# Shaping a nanobody against a bacterial DUF7662 domain-containing protein

The target is a bacterial DUF7662 domain-containing protein: MTGEYQALHKYLQDRFADRIVLTFGEIEDLLGFALPEAARMQPQWWGGADPPAPRSAQADAWALASRTATVNMASRSVVFERHSPLDARRAR

The starting nanobody, numbered sequentially rather than by an antibody scheme, is: QVQLQESGGGLVQAGGSLRLSCAASGSVVGKNTVTWYRQAPGKQREWVATMLKSGETLYASSVEGRFTLSRDNAKNTVYLQMNSLKPEDTAVYYCNLFPRGVRYWGQGTQVTVSS

Modelled complex:
């Protein structure tokens, strides 16, 4: 994991909670720089819905920490949920 | 307006150690995330380490286990202890603050690690 979003990746990787909620401001505080305009204006910057978006520098931050990101533009926040499709869904 | 000054850089042999300081004007260190970056000639700026407001520390994989952050809120200073230095750690090191959505940089301090 490299690039400007590595700090977010390390933050998400170090946490055990299944669901982490961060506001845009909290993400910026963590990163030490402002999110790009695209992150504030375009839900697809955070990955969107199905099918999963191609990998990007920012998407690697949560995807490589085994999480999906769901943005709420009205509240300016992101939910990073733990994704465990192989373990949970296969064990049924 | 916040002013930042990095210090403590220098020339050191591989395997050696240096301690960098990031001194800020005003009482901002304990209230803001402090981030260290480095930039080698001809390369893009690289994230090194972050001290969160809570005191939690995060490190780039390339430096984890070798570099350690600490802070002294009374002196408004963050320290980066760099051990087991390698030639690839050669760069200008910058500290960064982001109070109230405004990014502040210091002038940088040169670290040179000889083989």
């Amino acid at each position: 994991m490299t690039g400007e979003y590595q700090a977010l990746h390390k933050y998400l990787q170090d946490r055990f909670a299944d669901r982490i909620v961060l506001t845009f401001g909290e993400i910026e505080d963590l990163l030490g720089f402002a999110l790009p305009e695209a992150a504030r204006m375009q839900p697809q910057w955070w990955g969107g819905a199905d099918p999963p978006a191609p990998r990007s520098a920012q998407a690697d931050a949560w995807a490589l920490a085994s999480r999906t990101a769901t943005v709420n533009m009205a509240s300016r926040s992101v939910v990073f949920e733990r994704h465990s499709p192989l373990d949970a869904r296969r064990a049924r | 307006q916040v002013q930042l000054q990095e210090s403590g850089g220098g020339l050191v042999q591989a395997g050696g150690s240096l301690r960098l300081s990031c001194a800020a004007s005003g009482s901002v260190v304990g209230k803001n995330t402090v981030t260290w970056y480095r930039q080698a000639p001809g390369k893009q700026r690289e994230w090194v380490a972050t001290m969160l407001k809570s005191g939690e520390t995060l490190y780039a994989s390339s430096v984890e286990g070798r570099f350690t952050l600490s802070r002294d809120n009374a002196k408004n200073t963050v320290y980066l202890q760099m051990n087991s230095l390698k030639p690839e750690d050669t760069a200008v090191y910058y500290c960064n603050l982001f109070p109230r959505g405004v990014r502040y940089w210091g002038q940088g301090t040169q670290v040179t690690v000889s083989s």

All structures and binding outcomes here are computed, not measured.

## CDR2 and the target's helical face

In the starting binder, our first template, L52 rests against target Y11 and L30, and E56 forms a salt bridge with target R15. Is L52M with E56F an upgrade over the template?

Result: No, it is a predicted sideways move, so the template stays. M52 touches target D29 and L30, while F56 trades the salt bridge for packing on target Y11. Gains and losses may cancel.

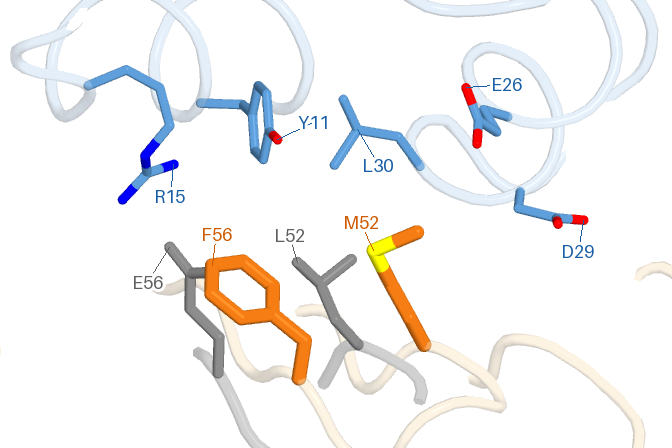
L52M and E56F near target Y11, R15, D29 and L30, with old side chains gray, new ones orange and target residues blue. Each close-up shows one of several predicted models, with close polar atoms joined by dashes; some don't hold up in repeat predictions, and the text doesn't count them.

Binder S54 and R100 have no lasting contact with the target. What is the binding consequence of S54N with R100G?

Result: Predicted binding is essentially unaltered, and neither change is kept. The replacements also fail to engage the target.

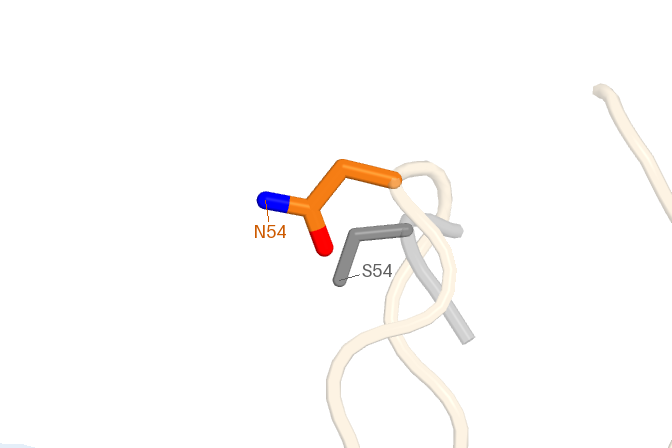
S54N, with no target residue near enough to draw.

Binder L58 lies against target K10 and Y11, while binder N32 has no steady partner. How does N32S with L58F change affinity?

Result: It raises predicted affinity, and this design becomes the template. F58 meets target A7, Y11 and L30, and the backbone of binder Y59 gains a hydrogen bond to target K10. Since S32 stays unengaged, the broader ring is the likelier cause, though it is not tested alone.

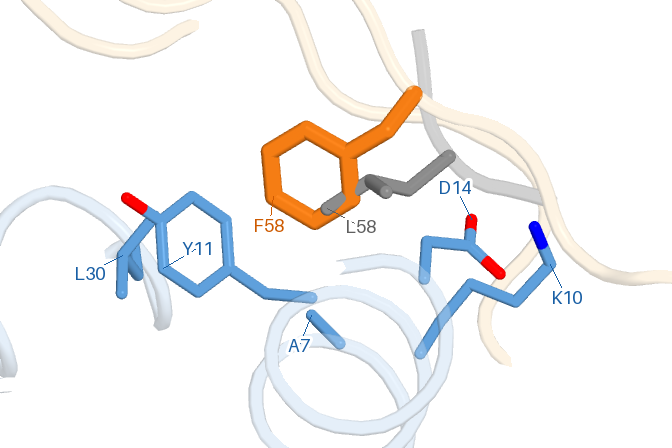
L58F among target A7, K10, Y11 and L30.

Binder L52 now touches only target L30, and binder V102 makes no stable contact. Is L52M with V102E an upgrade?

Result: Yes, a predicted upgrade, and both changes join the template. M52 spans target Y11, D29 and L30, while E102 finds no partner. Binder T33 and the K53 backbone gain hydrogen bonds to target D29, though K53 loses its salt bridge there. Flexible methionine may fit better alongside F58, but V102E could also contribute.

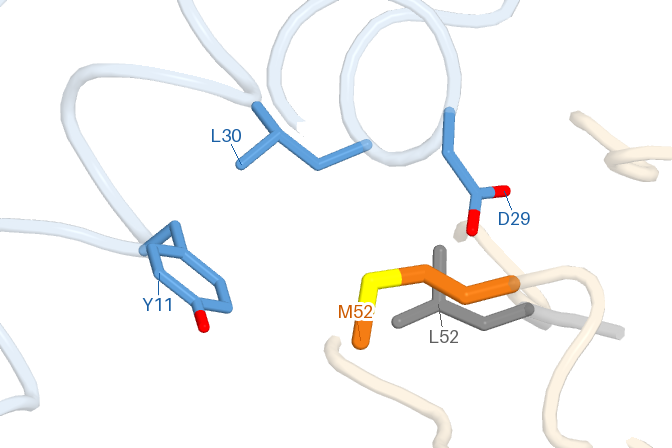
L52M beside target Y11, D29 and L30.

## CDR3 and the target loop

Binder F98 packs against target E28, G32, F33 and A34, and binder N96 grazes target G32. Which way does affinity move with N96Y and F98V?

Result: Sharply downward in the prediction, so the template stays. No reliable bound arrangement emerges. Valine may be too small to cover the loop, or tyrosine may crowd it.

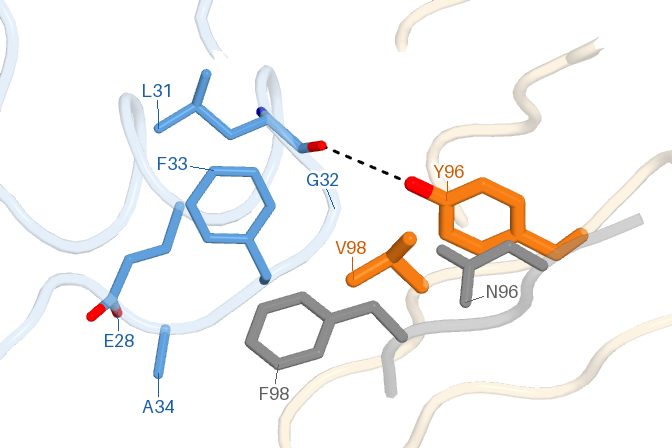
N96Y and F98V near target E28, G32, F33 and A34.

Binder R103 joins F98 in touching target F33. How does F98Q with R103K alter recognition of the target?

Result: Modelled recognition worsens greatly, and the design is dropped. K103 still touches target F33, but Q98 only brushes target G32. Losing the ring's broad packing is the likely cost.

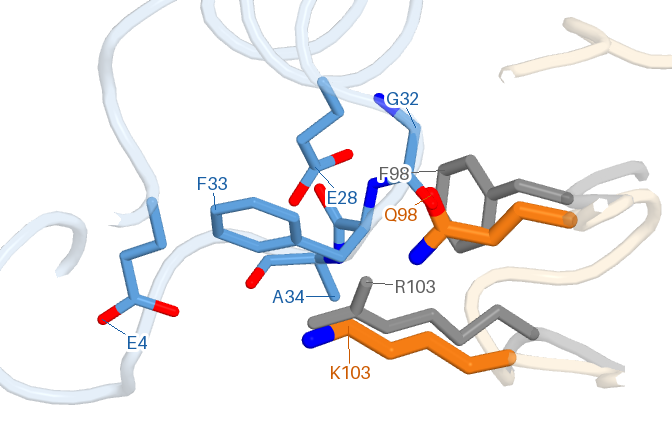
F98Q and R103K near target E28, G32, F33 and A34.

## CDR1 and CDR2 along the helices

Binder T33 hydrogen-bonds to the backbone and side chain of target D29 and packs against target D29 and G32. Binder K53 also holds D29, through packing and a backbone hydrogen bond. Is T33L with K53N an upgrade over the template?

Result: No, it is a large predicted downgrade and is discarded. The binder cannot be placed with confidence. Leucine lacks threonine's hydrogen-bonding hydroxyl, a plausible cause, though K53N may share the blame.

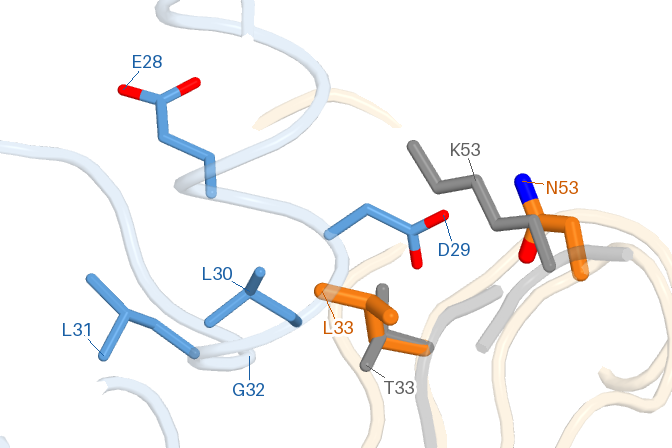
T33L and K53N laid onto the template's pose, near target D29, L30 and G32.

Binder F58 covers target A7, K10, Y11 and L30, while binder T35 skims target L31 and G32. What does T35D with F58N mean for binding?

Result: Greatly reduced predicted binding, so the template stands. N58 hydrogen-bonds to the backbone of target A7 but packs only against target K10. That bond probably cannot replace the ring's nonpolar cover, and D35 may add an unwelcome charge.

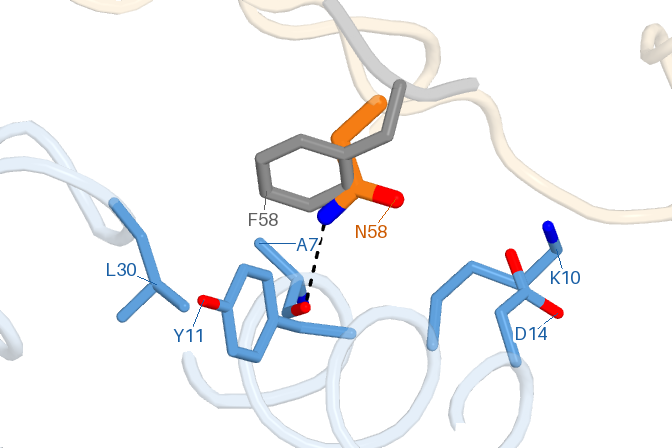
F58N among target A7, K10, Y11 and L30.

Binder M52 lies across target Y11, D29 and L30, and binder E56 pairs with target R15. How does M52N with E56Q change affinity?

Result: It leaves predicted affinity about the same, and neither change is kept. N52 touches only target D29, and Q56 loses the salt bridge. Binder T50 gains packing and a hydrogen bond with target L30, which may compensate.

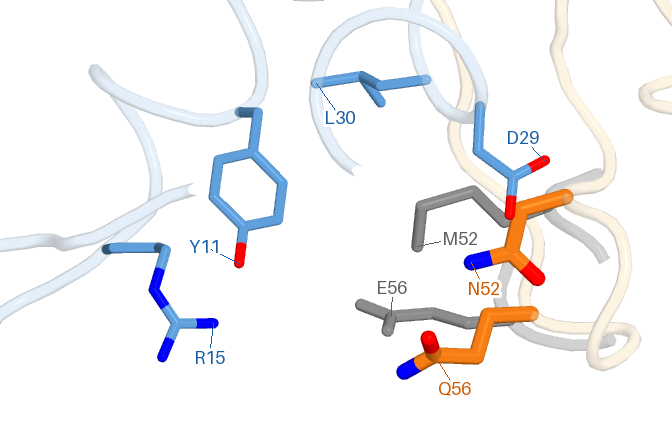
M52N and E56Q near target Y11, R15, D29 and L30.

Binder M52 and F58 both reach target Y11 and L30. Is M52L with F58L, restoring the starting leucines, an upgrade?

Result: No, a predicted downgrade, leaving the template as it is. L52 retains only target L30, and L58 only target Y11. Binder Y59 also loses its bond to target K10. The leucines seem to cover this face less fully.

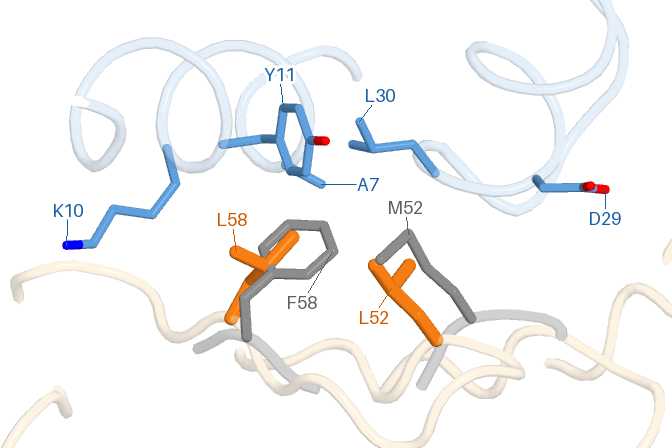
M52L and F58L near target A7, K10, Y11, D29 and L30.

Return to binder T33 and K53, which both hydrogen-bond to target D29. Which way does affinity move with T33R and K53T?

Result: Steeply downward by prediction, with no dependable pose, and the design is set aside. Arginine might seem suited to an aspartate, but it is probably too bulky for a spot where threonine fits closely. The effect of K53T cannot be separated.

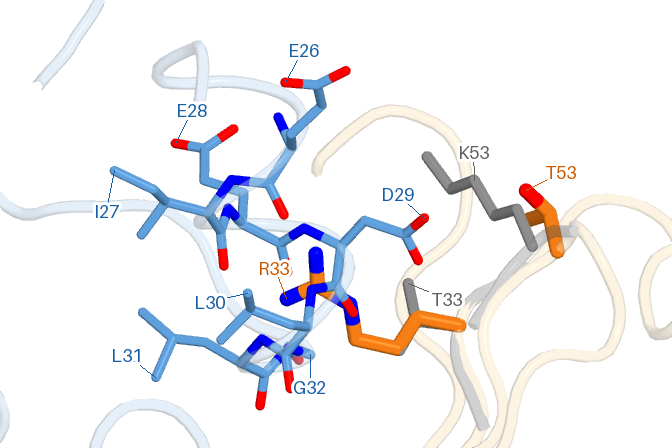
T33R and K53T laid onto the template's pose, near target E28, D29, L30 and G32.

Binder E56 bridges to target R15, and binder F58 sits on target A7, K10, Y11 and L30. How does E56H with F58Y alter recognition?

Result: Predicted recognition worsens, so the template holds. H56 has no steady contact, and Y58 keeps only target A7 and Y11. Because an earlier design tolerates losing the salt bridge, tyrosine's added hydroxyl is the likelier problem.

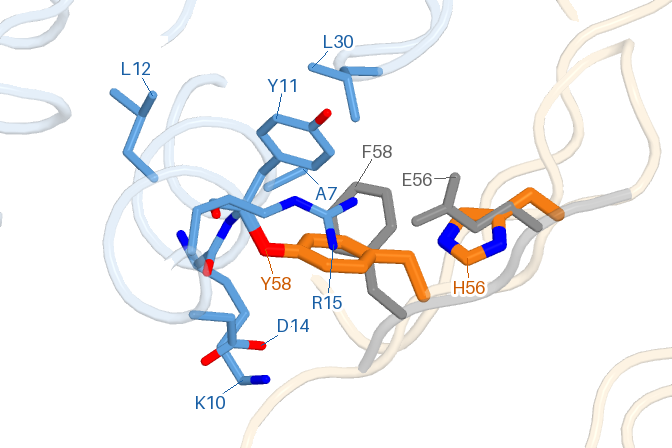
E56H and F58Y near target A7, K10, Y11, R15 and L30.

## Across the helices and loop

Binder T50 lightly touches target A7, D29 and L30, while binder F98 covers target E28 and the G32 to A34 loop. Is T50L with F98L an upgrade over the template?

Result: No, it is a severe predicted downgrade and is not kept. Without a trustworthy pose, contacts cannot show why. Leucine may be too large at 50 or a poor substitute for the flat ring at 98.

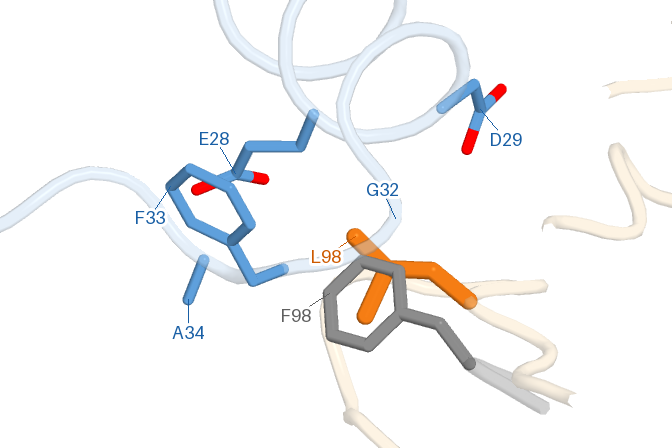
F98L beside target E28, G32, F33 and A34.

Binder E56 still pairs with target R15, and binder R100 remains unengaged. What is the binding consequence of E56F with R100Q?

Result: Enhanced predicted binding, making this the template. F56 leans on target Y11, binder T50 gains packing on target L30, and Q100 has no stable contact. E56F brings no net gain in the first design, so its value may depend on neighbours such as F58, or R100Q may contribute.

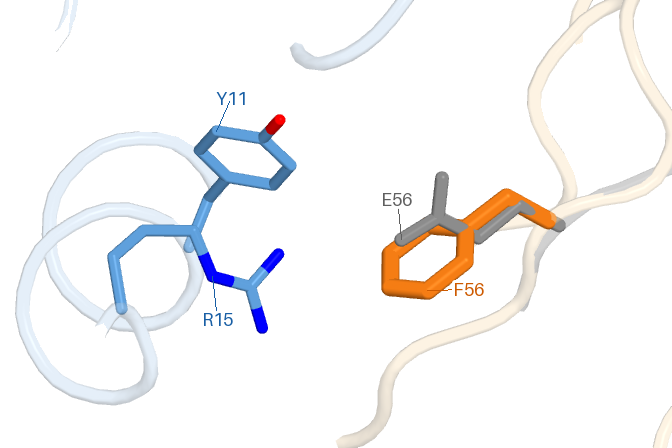
E56F beside target Y11 and R15.

The backbone of binder Y59 hydrogen-bonds to target K10, and binder G101 grazes target A34. How does Y59G with G101F change affinity?

Result: Computed affinity is about the same, and the template stays. G59 keeps the bond, presumably because it needs no side chain, and F101 still only skims target A34.

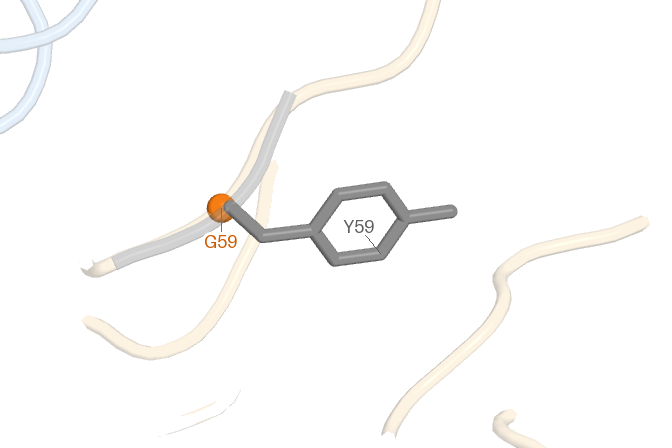
Y59G, with no target residue close enough to show.

Binder T33 holds target D29 and G32, next to where binder F98 lies over target E28, G32, F33 and A34. Is T33R with F98L an upgrade?

Result: No, a large predicted downgrade, and neither change is kept. No convincing complex forms in the model, as in the earlier designs carrying either change. Arginine may crowd target D29 while leucine leaves the loop poorly covered, but their effects cannot be told apart.

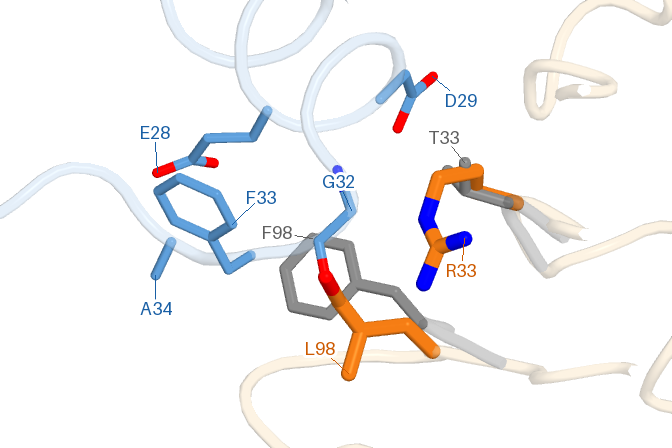
T33R and F98L near target E28, D29, G32, F33 and A34.

Binder T33 bonds to target D29 and touches target G32, while binder M52 now rests on target D29 and L30. Which way does affinity move with T33S and M52L?

Result: Downward in the prediction, and the design is dropped. L52 keeps methionine's partners. S33 still bonds to the backbone of target D29 but loses the bond to its side chain and the packing on target G32. Threonine's methyl group may both fill space and orient its hydroxyl, though M52L could matter too.

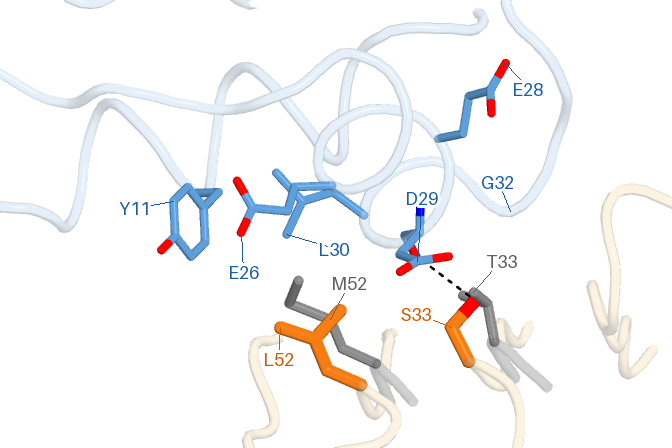
T33S and M52L near target Y11, D29, L30 and G32.

## The whole interface

The best design carries N32S, L52M, E56F, L58F, R100Q and V102E. It is predicted to bind far better than the starting nanobody, and its interface is modelled with confidence.

Its sequence is: QVQLQESGGGLVQAGGSLRLSCAASGSVVGKSTVTWYRQAPGKQREWVATMMKSGFTFYASSVEGRFTLSRDNAKNTVYLQMNSLKPEDTAVYYCNLFPQGERYWGQGTQVTVSS

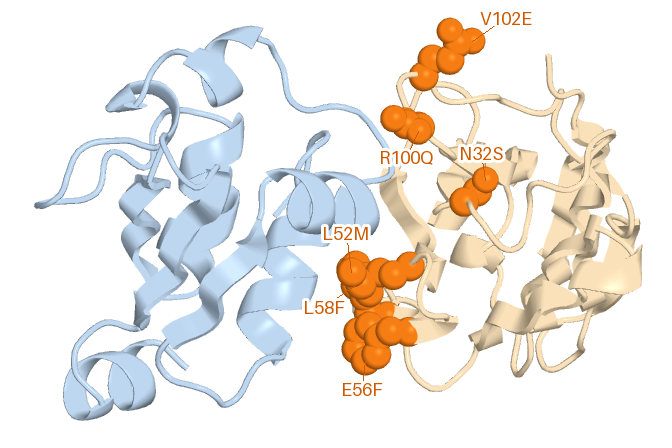
The final complex, with the target pale blue, the binder pale orange and the side chains that differ from the start as orange spheres.

The predictions favor nonpolar cover over the target's helical face. Binder position 58 does best with phenylalanine, which spans target A7, K10, Y11 and L30; designs with leucine, tyrosine or asparagine there fare worse. Phenylalanine at binder 56 adds packing on target Y11, and the salt bridge it replaces appears dispensable. Methionine at binder 52 suits target D29 and L30, though one design with asparagine there holds level. The binder's framework also takes part, with W47 against target Q6, A7 and K10, and E64 paired with target K10, but neither position is varied.

Around target D29 and the loop that follows it, the predictions favor a small, hydrogen-bonding threonine at binder 33 and a flat phenylalanine ring at binder 98. Avoid bulky side chains at 33 and smaller or polar ones at 98, since every such design is predicted to bind far worse. Binder positions 54, 59, 100 and 101 appear more forgiving. Because the changes come in pairs, each preference is an inference, but together they point to a binder that holds target D29 with threonine and covers the surfaces on either side with phenylalanine.